The target is a group-specific protein from Bacillaceae.

Target sequence: MKFYIASGLLNKKIVQIVAAHLKSYGFTHTYDWTQNERADSVEKLQAIGEDERIGVLNADFLIVLLPGGKGTHVELGIALAQHKRVYLYSPTEDINDFSKTSTFYFLEEIIPYIGPLDNFIEMVLENEISLKKDKG

Starting minibinder sequence: GPITELELSSQRALILRAINDWMEARGEGPEAVEAADQKYLALFNSYSPEFRRKQIELLKELEPEGEPDDAAFIRMAIEKLQ

Predicted starting complex, target first:
């Protein structure tokens, strides 16, 4: 099973920790944007955008770690359009706050979680491991 | 006992949400910025000295990679925490 993690730059370290956990269980990270250098040209921006798009398209499921920025939500939209499973993480109740939420957080592909990050990772692993057994 | 990397990451998720809210408050005016600032500092000060030090290290690593306005906010956050 292959995964992509969408999040904001502030979450860079958390993305790396989540990716390391999933890789330790045999999952494949499609594209690690946290290793990118700062884009200082249009050409670099285009290359990064293409890699991110391909990374999302190649993933079997998407992890979204809120808060996210514009790019995070573009990647969410790509995954939803492809009917991929989306694990949506929020450390707070903000996804239930109508002044902060998005209608896209409530589509059928969304598996939301509010709470500690370690419990979220455990839920993702349990669900994806169960899906592998059902396919066997 | 020592904080696990996963437990530390959960605490980081909460404080990074607060920083994001602080950065977004810039578009809502100075009263919103002040309120978000106080919420962020209260949350940060609720954690252990070890966590606070590691969070400052994380912010320093992120500051050069941020957009100019975000980098300026991160610098200000670092100064307030030191």
């Amino acid at each position: 099973m292959k995964f992509y993690i969408a999040s904001g730059l502030l979450n860079k370290k958390i993305v790396q920790i989540v990716a390391a956990h999933l890789k330790s269980y045999g999952f494949t990270h499609t594209y690690d944007w946290t290793q990118n250098e700062r884009a200082d040209s249009v050409e670099k921006l285009q290359a990064i955008g293409e890699d991110e798009r391909i990374g999302v398209l190649n993933a079997d499921f998407l992890i979204v770690l809120l808060p996210g920025g514009k790019g995070t939500h573009v990647e969410l939209g790509i995954a939803l359009a492809q009917h991929k499973r989306v694990y949506l993480y929020s450390p707070t109740e903000d996804i239930n706050d109508f002044s902060k939420t998005s209608t896209f957080y409530f589509l059928e592909e969304i598996i939301p979680y509010i709470g500690p990050l370690d419990n979220f990772i455990e839920m993702v692993l349990e669900n994806e491991i169960s899906l592998k057994k059902d396919k066997g | 006992g020592p904080i696990t990397e996963l437990e530390l990451s959960s605490q980081r998720a909460l404080i990074l949400r607060a920083i994001n809210d602080w950065m977004e408050a810039r578009g809502e005016g100075p009263e919103a910025v002040e309120a978000a600032d106080q919420k962020y500092l209260a949350l940060f000060n609720s954690y252990s000295p070890e966590f606070r030090r590691k969070q400052i290290e994380l912010l320093k690593e992120l500051e050069p990679e941020g957009e100019p306005d975000d980098a300026a906010f991160i610098r200000m956050a670092i100064e307030k925490l030191q």

All structures and binding outcomes described here are computed predictions, and none has been measured in an experiment.

The first variant is R12→L, in the binder's first helix, where the arginine rests against target I14. Following R12→L, the binder is predicted to hold the target less tightly, so the starting sequence remains the working design. The variant cannot be placed reliably on the target, which leaves no contacts to explain the loss.

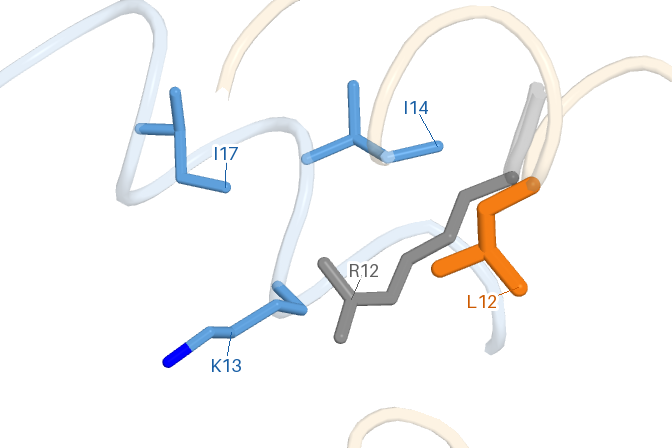
R12→L beside target K13, I14 and I17, with the old side chain in gray, the new one in orange and target residues in blue. In every panel, a dashed line is a polar contact in that particular model; the description keeps to bonds found in a majority of the models.

L6→A shortens a first-helix leucine that lies against target H21 and D118. Against the target, this form is predicted to perform worse than the working design, and it is set aside. Its position on the target is uncertain. The leucine may help to steady this particular interface, with alanine too short to do the same.

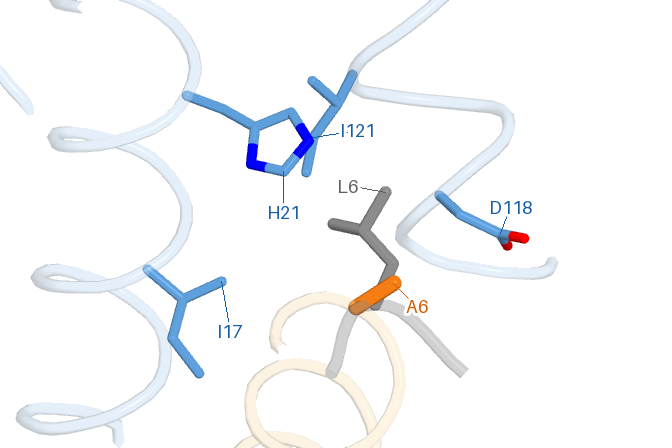
L6→A laid onto the earlier design's pose, near target I17, H21, D118 and I121.

R12→L/G66→F pairs the change next to target I14 with one in a binder loop, where glycine only grazes target L9 and R38. The predicted outcome is a large gain in binding, and this becomes the working design. L12 lies against target K13 and I14, and F66 covers target L9 and L10, while binder A13 loses touch with target P91. Since R12→L alone did worse, the gain points to the phenylalanine, by itself or in concert with L12. Its ring probably buries leucine surface that glycine leaves exposed.

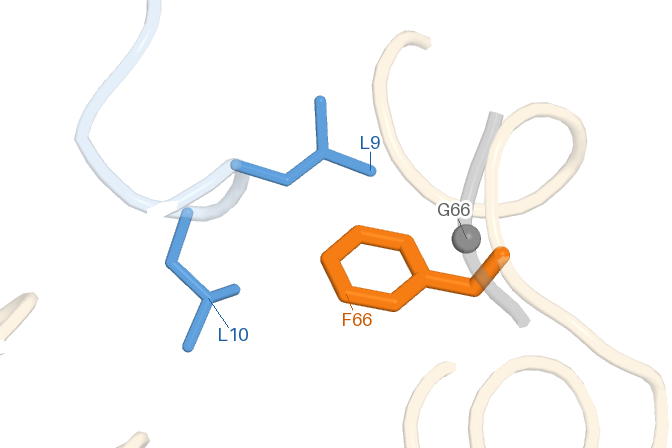
G66→F beside target L9 and L10.

R17→L/L62→Q/F66→Y alters separate parts of the binder. In the first helix, R17 touches target P67 and P91, forms a salt bridge with D94 and sits near the like charge of K100. L62, in the third helix, meets target L10 and K12, and F66 covers target L9 and L10. In this variant, predicted recognition is far poorer than in the working design. L17 touches target P67, P91 and T92, Q62 shifts to target K13, and Y66 hydrogen-bonds to the backbone of target L10 but leaves L9. Thinner cover over the target's leucines is a plausible cause, though no single change can be blamed.

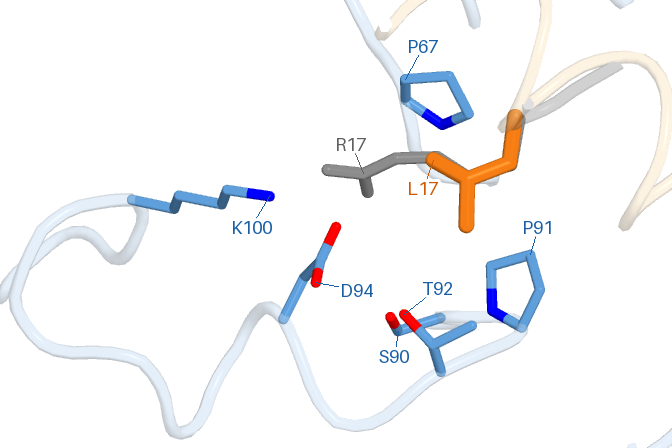
R17→L among target P67, P91, T92, D94 and K100.

S9→E/L14→S replaces first-helix residues that touch target I17 and P91, respectively. Following these changes, the binder is expected to bind far less tightly. E9 still meets target I17, but S14 hardly reaches the proline, and binder E5 and L62 lose their contacts with target I17 and L10. A charge beside an isoleucine could be costly, as could the loss of nonpolar contact with the proline.

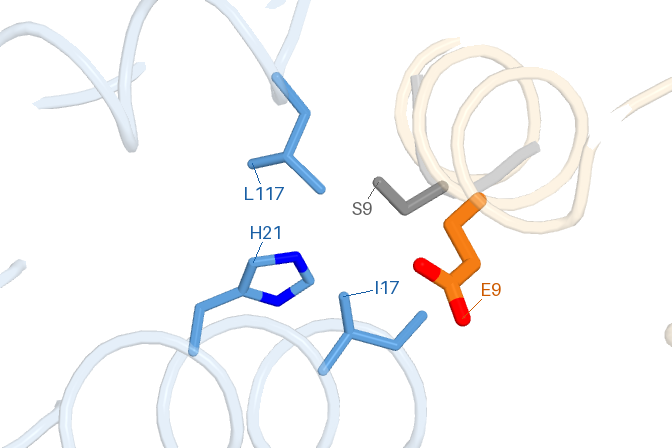
S9→E near target I17, H21 and L117.

A13→L enlarges a first-helix alanine that sits against target Y89 and L117. The A13→L form is predicted to perform far worse than the working design. The leucine additionally reaches target I14 and P91, yet binder S10 loses its hydrogen bonds to target D118, and binder R17 leaves target P91. The larger side chain probably wedges the helix away from the surface, so that extra contact at one position costs its neighbours their fit.

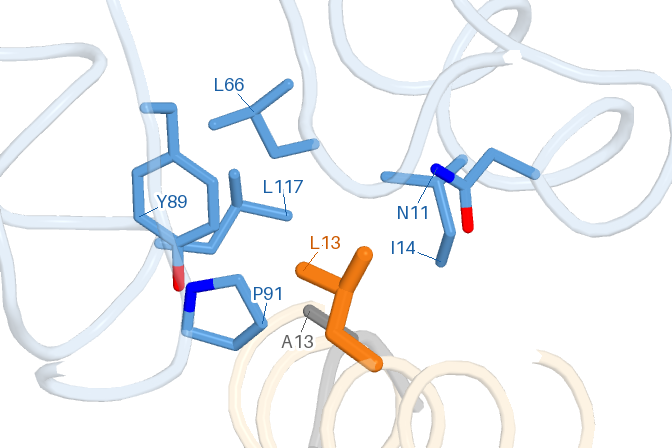
A13→L among target I14, Y89, P91 and L117.

L16→Y/L62→Y exchanges leucines in the first and third helices. Both touch target L10, with L16 also meeting target I14 and L62 meeting target K12. The computed outcome is a large loss of binding. The tyrosines keep those partners, while Y16 adds target N11 and Y62 hydrogen-bonds to the backbone of target K13. These contacts do not explain the loss, although the rings may be an awkward fit.

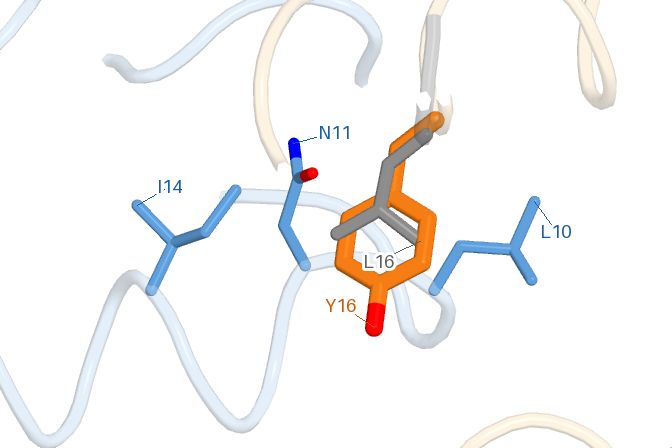
L16→Y beside target L10, N11 and I14.

R17→M/I19→Y/P64→D replaces the arginine paired with target D94, a first-helix isoleucine on target L10, and a third-helix proline whose backbone hydrogen-bonds to target R38. In this variant, modelled recognition is far poorer than in the working design. M17 touches target P91 and T92, Y19 stays on target L10, and D64 makes no lasting contact. Binder L62 also leaves target L10, and binder E65 loses its salt bridge to target K12, suggesting that a disturbed third helix contributes.

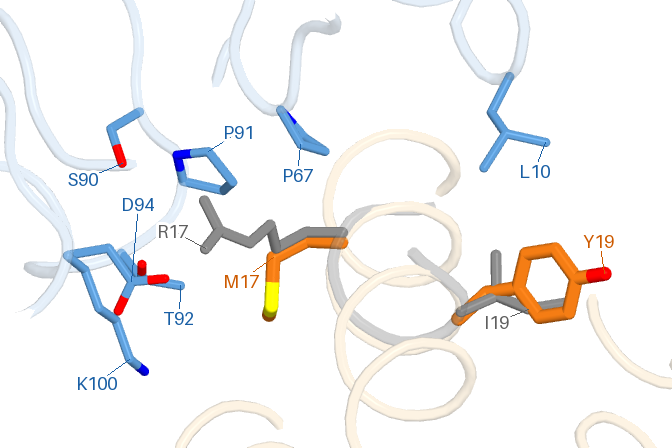
R17→M and I19→Y with target L10, P67, P91, T92 and D94.

L6→A/L14→E/F66→Q removes hydrophobic side chains from target H21 and D118, from P91, and from L9 and L10, in that order. Following these changes, the binder is predicted to bind far less tightly. No dependable arrangement of the complex emerges. Giving up so much nonpolar surface at once is a likely reason, but the share of each change is unknown.

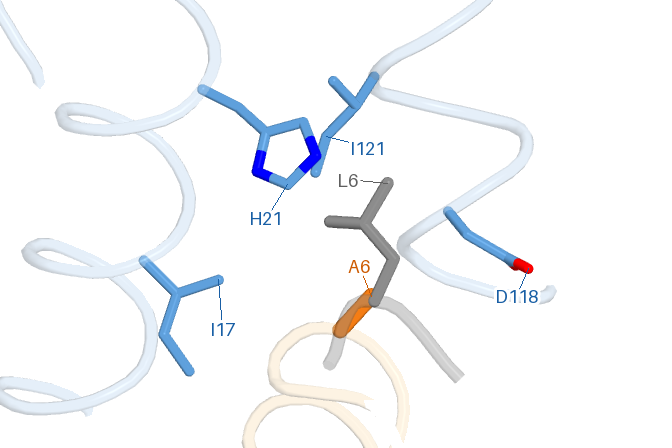
L6→A overlaid on the earlier design's pose, with target I17, H21, D118 and I121.

S10→K/L12→D/M23→Y falls entirely within the first helix. S10 touches target P116 and hydrogen-bonds to L117 and D118, binder L12 lies on target K13 and I14, and M23 meets target L10. This form is predicted to perform far worse than the working design, and its placement is unresolved. Lysine may be too long for serine's close hydrogen bonds, and aspartate may be poorly suited to lie against an isoleucine.

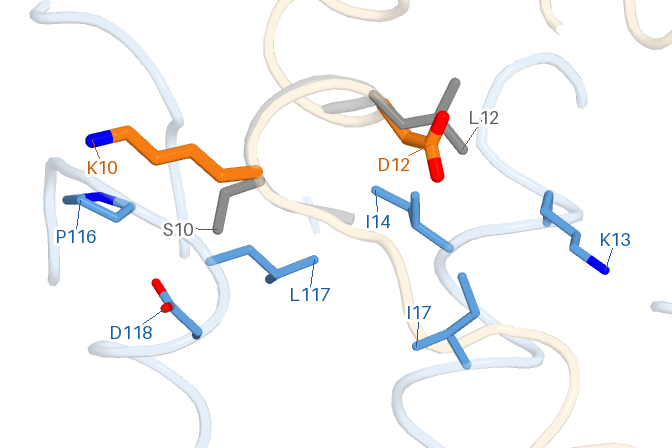
S10→K and L12→D laid onto the earlier design's pose, near target K13, I14, P116, L117 and D118.

E5→H/E65→S replaces a first-helix glutamate resting on target I17 and a third-helix glutamate that forms a salt bridge with target K12. The predicted outcome is a loss of binding. H5 only brushes target I17 and H21, while S65 makes a backbone hydrogen bond to target R38. That bond may not make up for the missing charge pair and the looser contact at position 5.

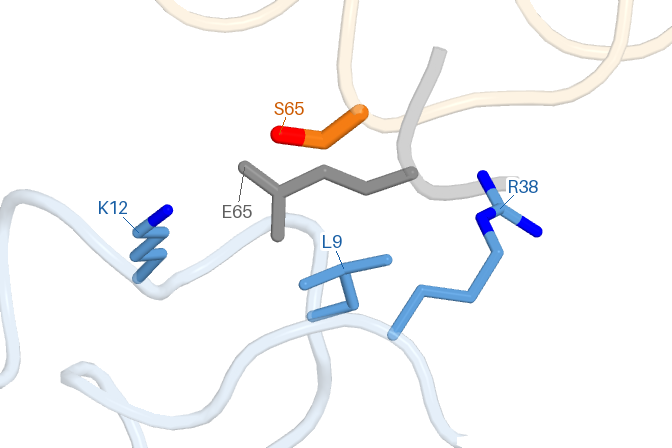
E65→S near target L9, K12 and R38.

S10→N changes the serine that touches target P116 and hydrogen-bonds to the backbone of target L117 and D118, as well as to the D118 side chain. In the S10→N variant, predicted recognition is improved, and it becomes the working design. Asparagine preserves all these interactions and also rests against target D118. Its slightly larger amide probably fills the site better while still satisfying the polar groups there.

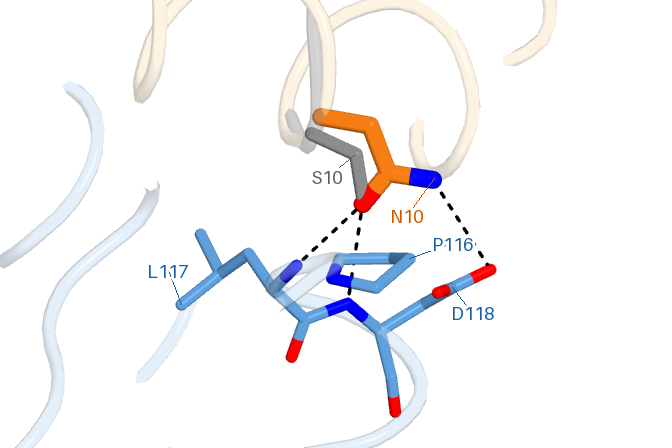
S10→N beside target P116, L117 and D118.

L8→Y/R17→A/D37→E trims the arginine that spans target P67, P91 and D94 near K100. It also changes L8 in the first helix and D37 in the second, neither of which has a lasting target contact. Following these changes, the binder is expected to bind more tightly, and all are carried into the working design. Y8 grazes target K13 and I17, A17 touches target P67, and E37 stays out of the interface. Binder D21 gains a salt bridge with target K100, while binder L16 leaves target L10. The arginine's own salt bridge is evidently dispensable here. Removing its charge may free target K100 to pair with D21, though the other changes could contribute.

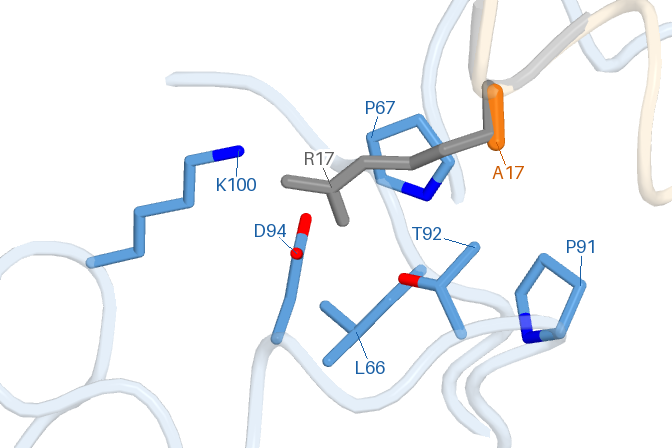
R17→A among target P67, P91, D94 and K100.

L6→A/L14→P/D21→N changes the leucines on target D118 and P91, along with the first-helix aspartate that pairs with target K100 near the like charge of D94. This form is predicted to perform on a par with the working design, which is retained. P14 keeps contact with target P91, while A6 and N21 scarcely reach the former partners. Neutralising position 21 removes both an attraction and a repulsion, which may cancel. L6→A hurt the starting design, so its cost seems to depend on the surrounding sequence.

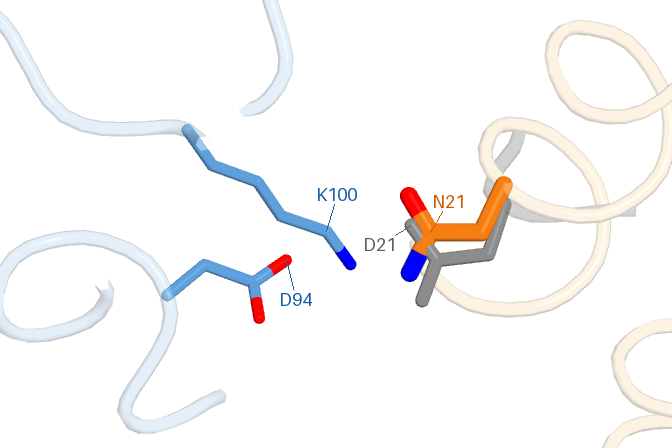
D21→N near target D94 and K100.

D21→S/L58→F/F66→L replaces that same aspartate, a third-helix leucine on target K13, and the ring over target L9 and L10. The computed outcome is a loss of binding. S21 has no steady partner, and F58 stays on target K13. Binder L66 keeps target L9 and makes a backbone hydrogen bond to R38, but no longer covers L10. Binder A17 and L62 also leave target P67 and K12. The smaller side chain at 66 is a reasonable suspect, although it is not tested alone.

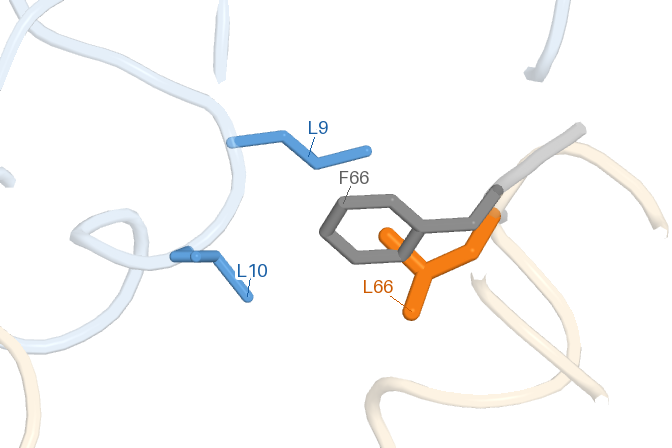
F66→L beside target L9 and L10.

L58→A/L62→K changes the third-helix leucines that meet target K13 and target L10 and K12, respectively. In this variant, predicted recognition is far poorer than in the working design. A58 falls out of contact, and K62 keeps only target L10. The leucines probably lie along the nonpolar stems of the target's lysines, where alanine is too short and another lysine brings an unwelcome positive charge.

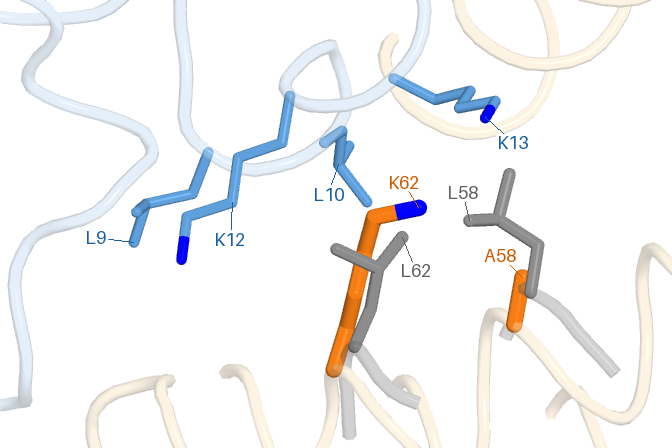
L58→A and L62→K with target L9, L10, K12 and K13.

N20→Y/D21→K enlarges a first-helix asparagine touching target L10 and P67, and reverses the charge that pairs with target K100. Following these changes, the binder is predicted to bind far less tightly. With no trustworthy pose, the reason is speculative: tyrosine may crowd its site, and lysine may repel target K100 despite the nearby D94.

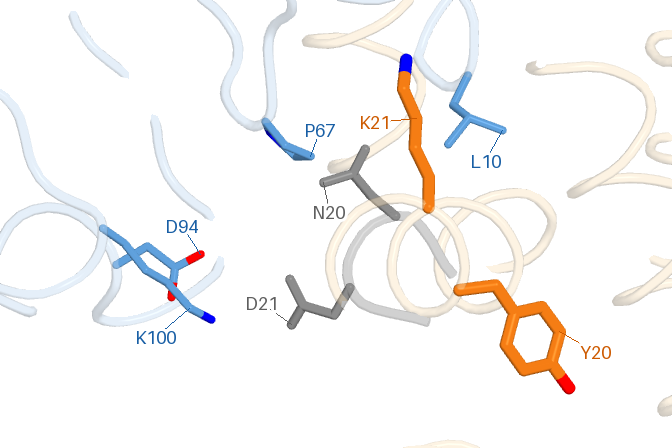
N20→Y and D21→K laid onto the earlier design's pose, near target L10, P67, D94 and K100.

The best design overall carries L8→Y/S10→N/R12→L/R17→A/D37→E/G66→F. It is predicted to bind far better than the starting design, and its interface is modelled with confidence.

Final minibinder sequence: GPITELEYSNQLALILAAINDWMEARGEGPEAVEAAEQKYLALFNSYSPEFRRKQIELLKELEPEFEPDDAAFIRMAIEKLQ

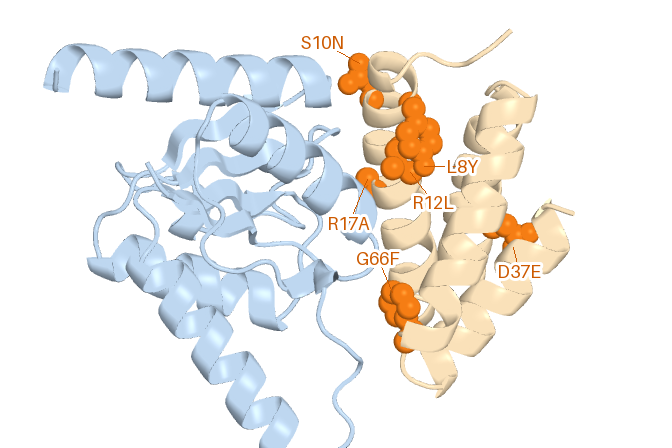
The whole final complex, with the target in pale blue, the binder in pale orange and side chains that differ from the start as orange spheres.

Against this target, the predictions favor hydrophobic cover over target L9 and L10, best supplied by phenylalanine at binder position 66, with I19, N20 and L62 also meeting target L10. Leucines at 58 and 62 lie against target K13 and K12, and binder E65 supplies a complementary charge for K12. Leucine at 12 sits on target K13 and I14, but is favored only in the company of F66.

Along the first helix, the predictions favor a compact hydrogen-bonding residue at 10, with asparagine ahead of serine against target L117 and D118, and a small alanine at 13 against target Y89. Less certainly, since the evidence comes from combined changes, they favor a nonpolar residue at 14 on target P91, and alanine at 17 with aspartate or asparagine at 21 near target K100.

The predictions argue against extra bulk at binder position 13. Again from combined changes, they also disfavor tyrosine at 16, 19, 20 or 62, new charges at 9, 10, 14 or 62, aspartate at 12, lysine at 21, and smaller or more polar replacements for F66.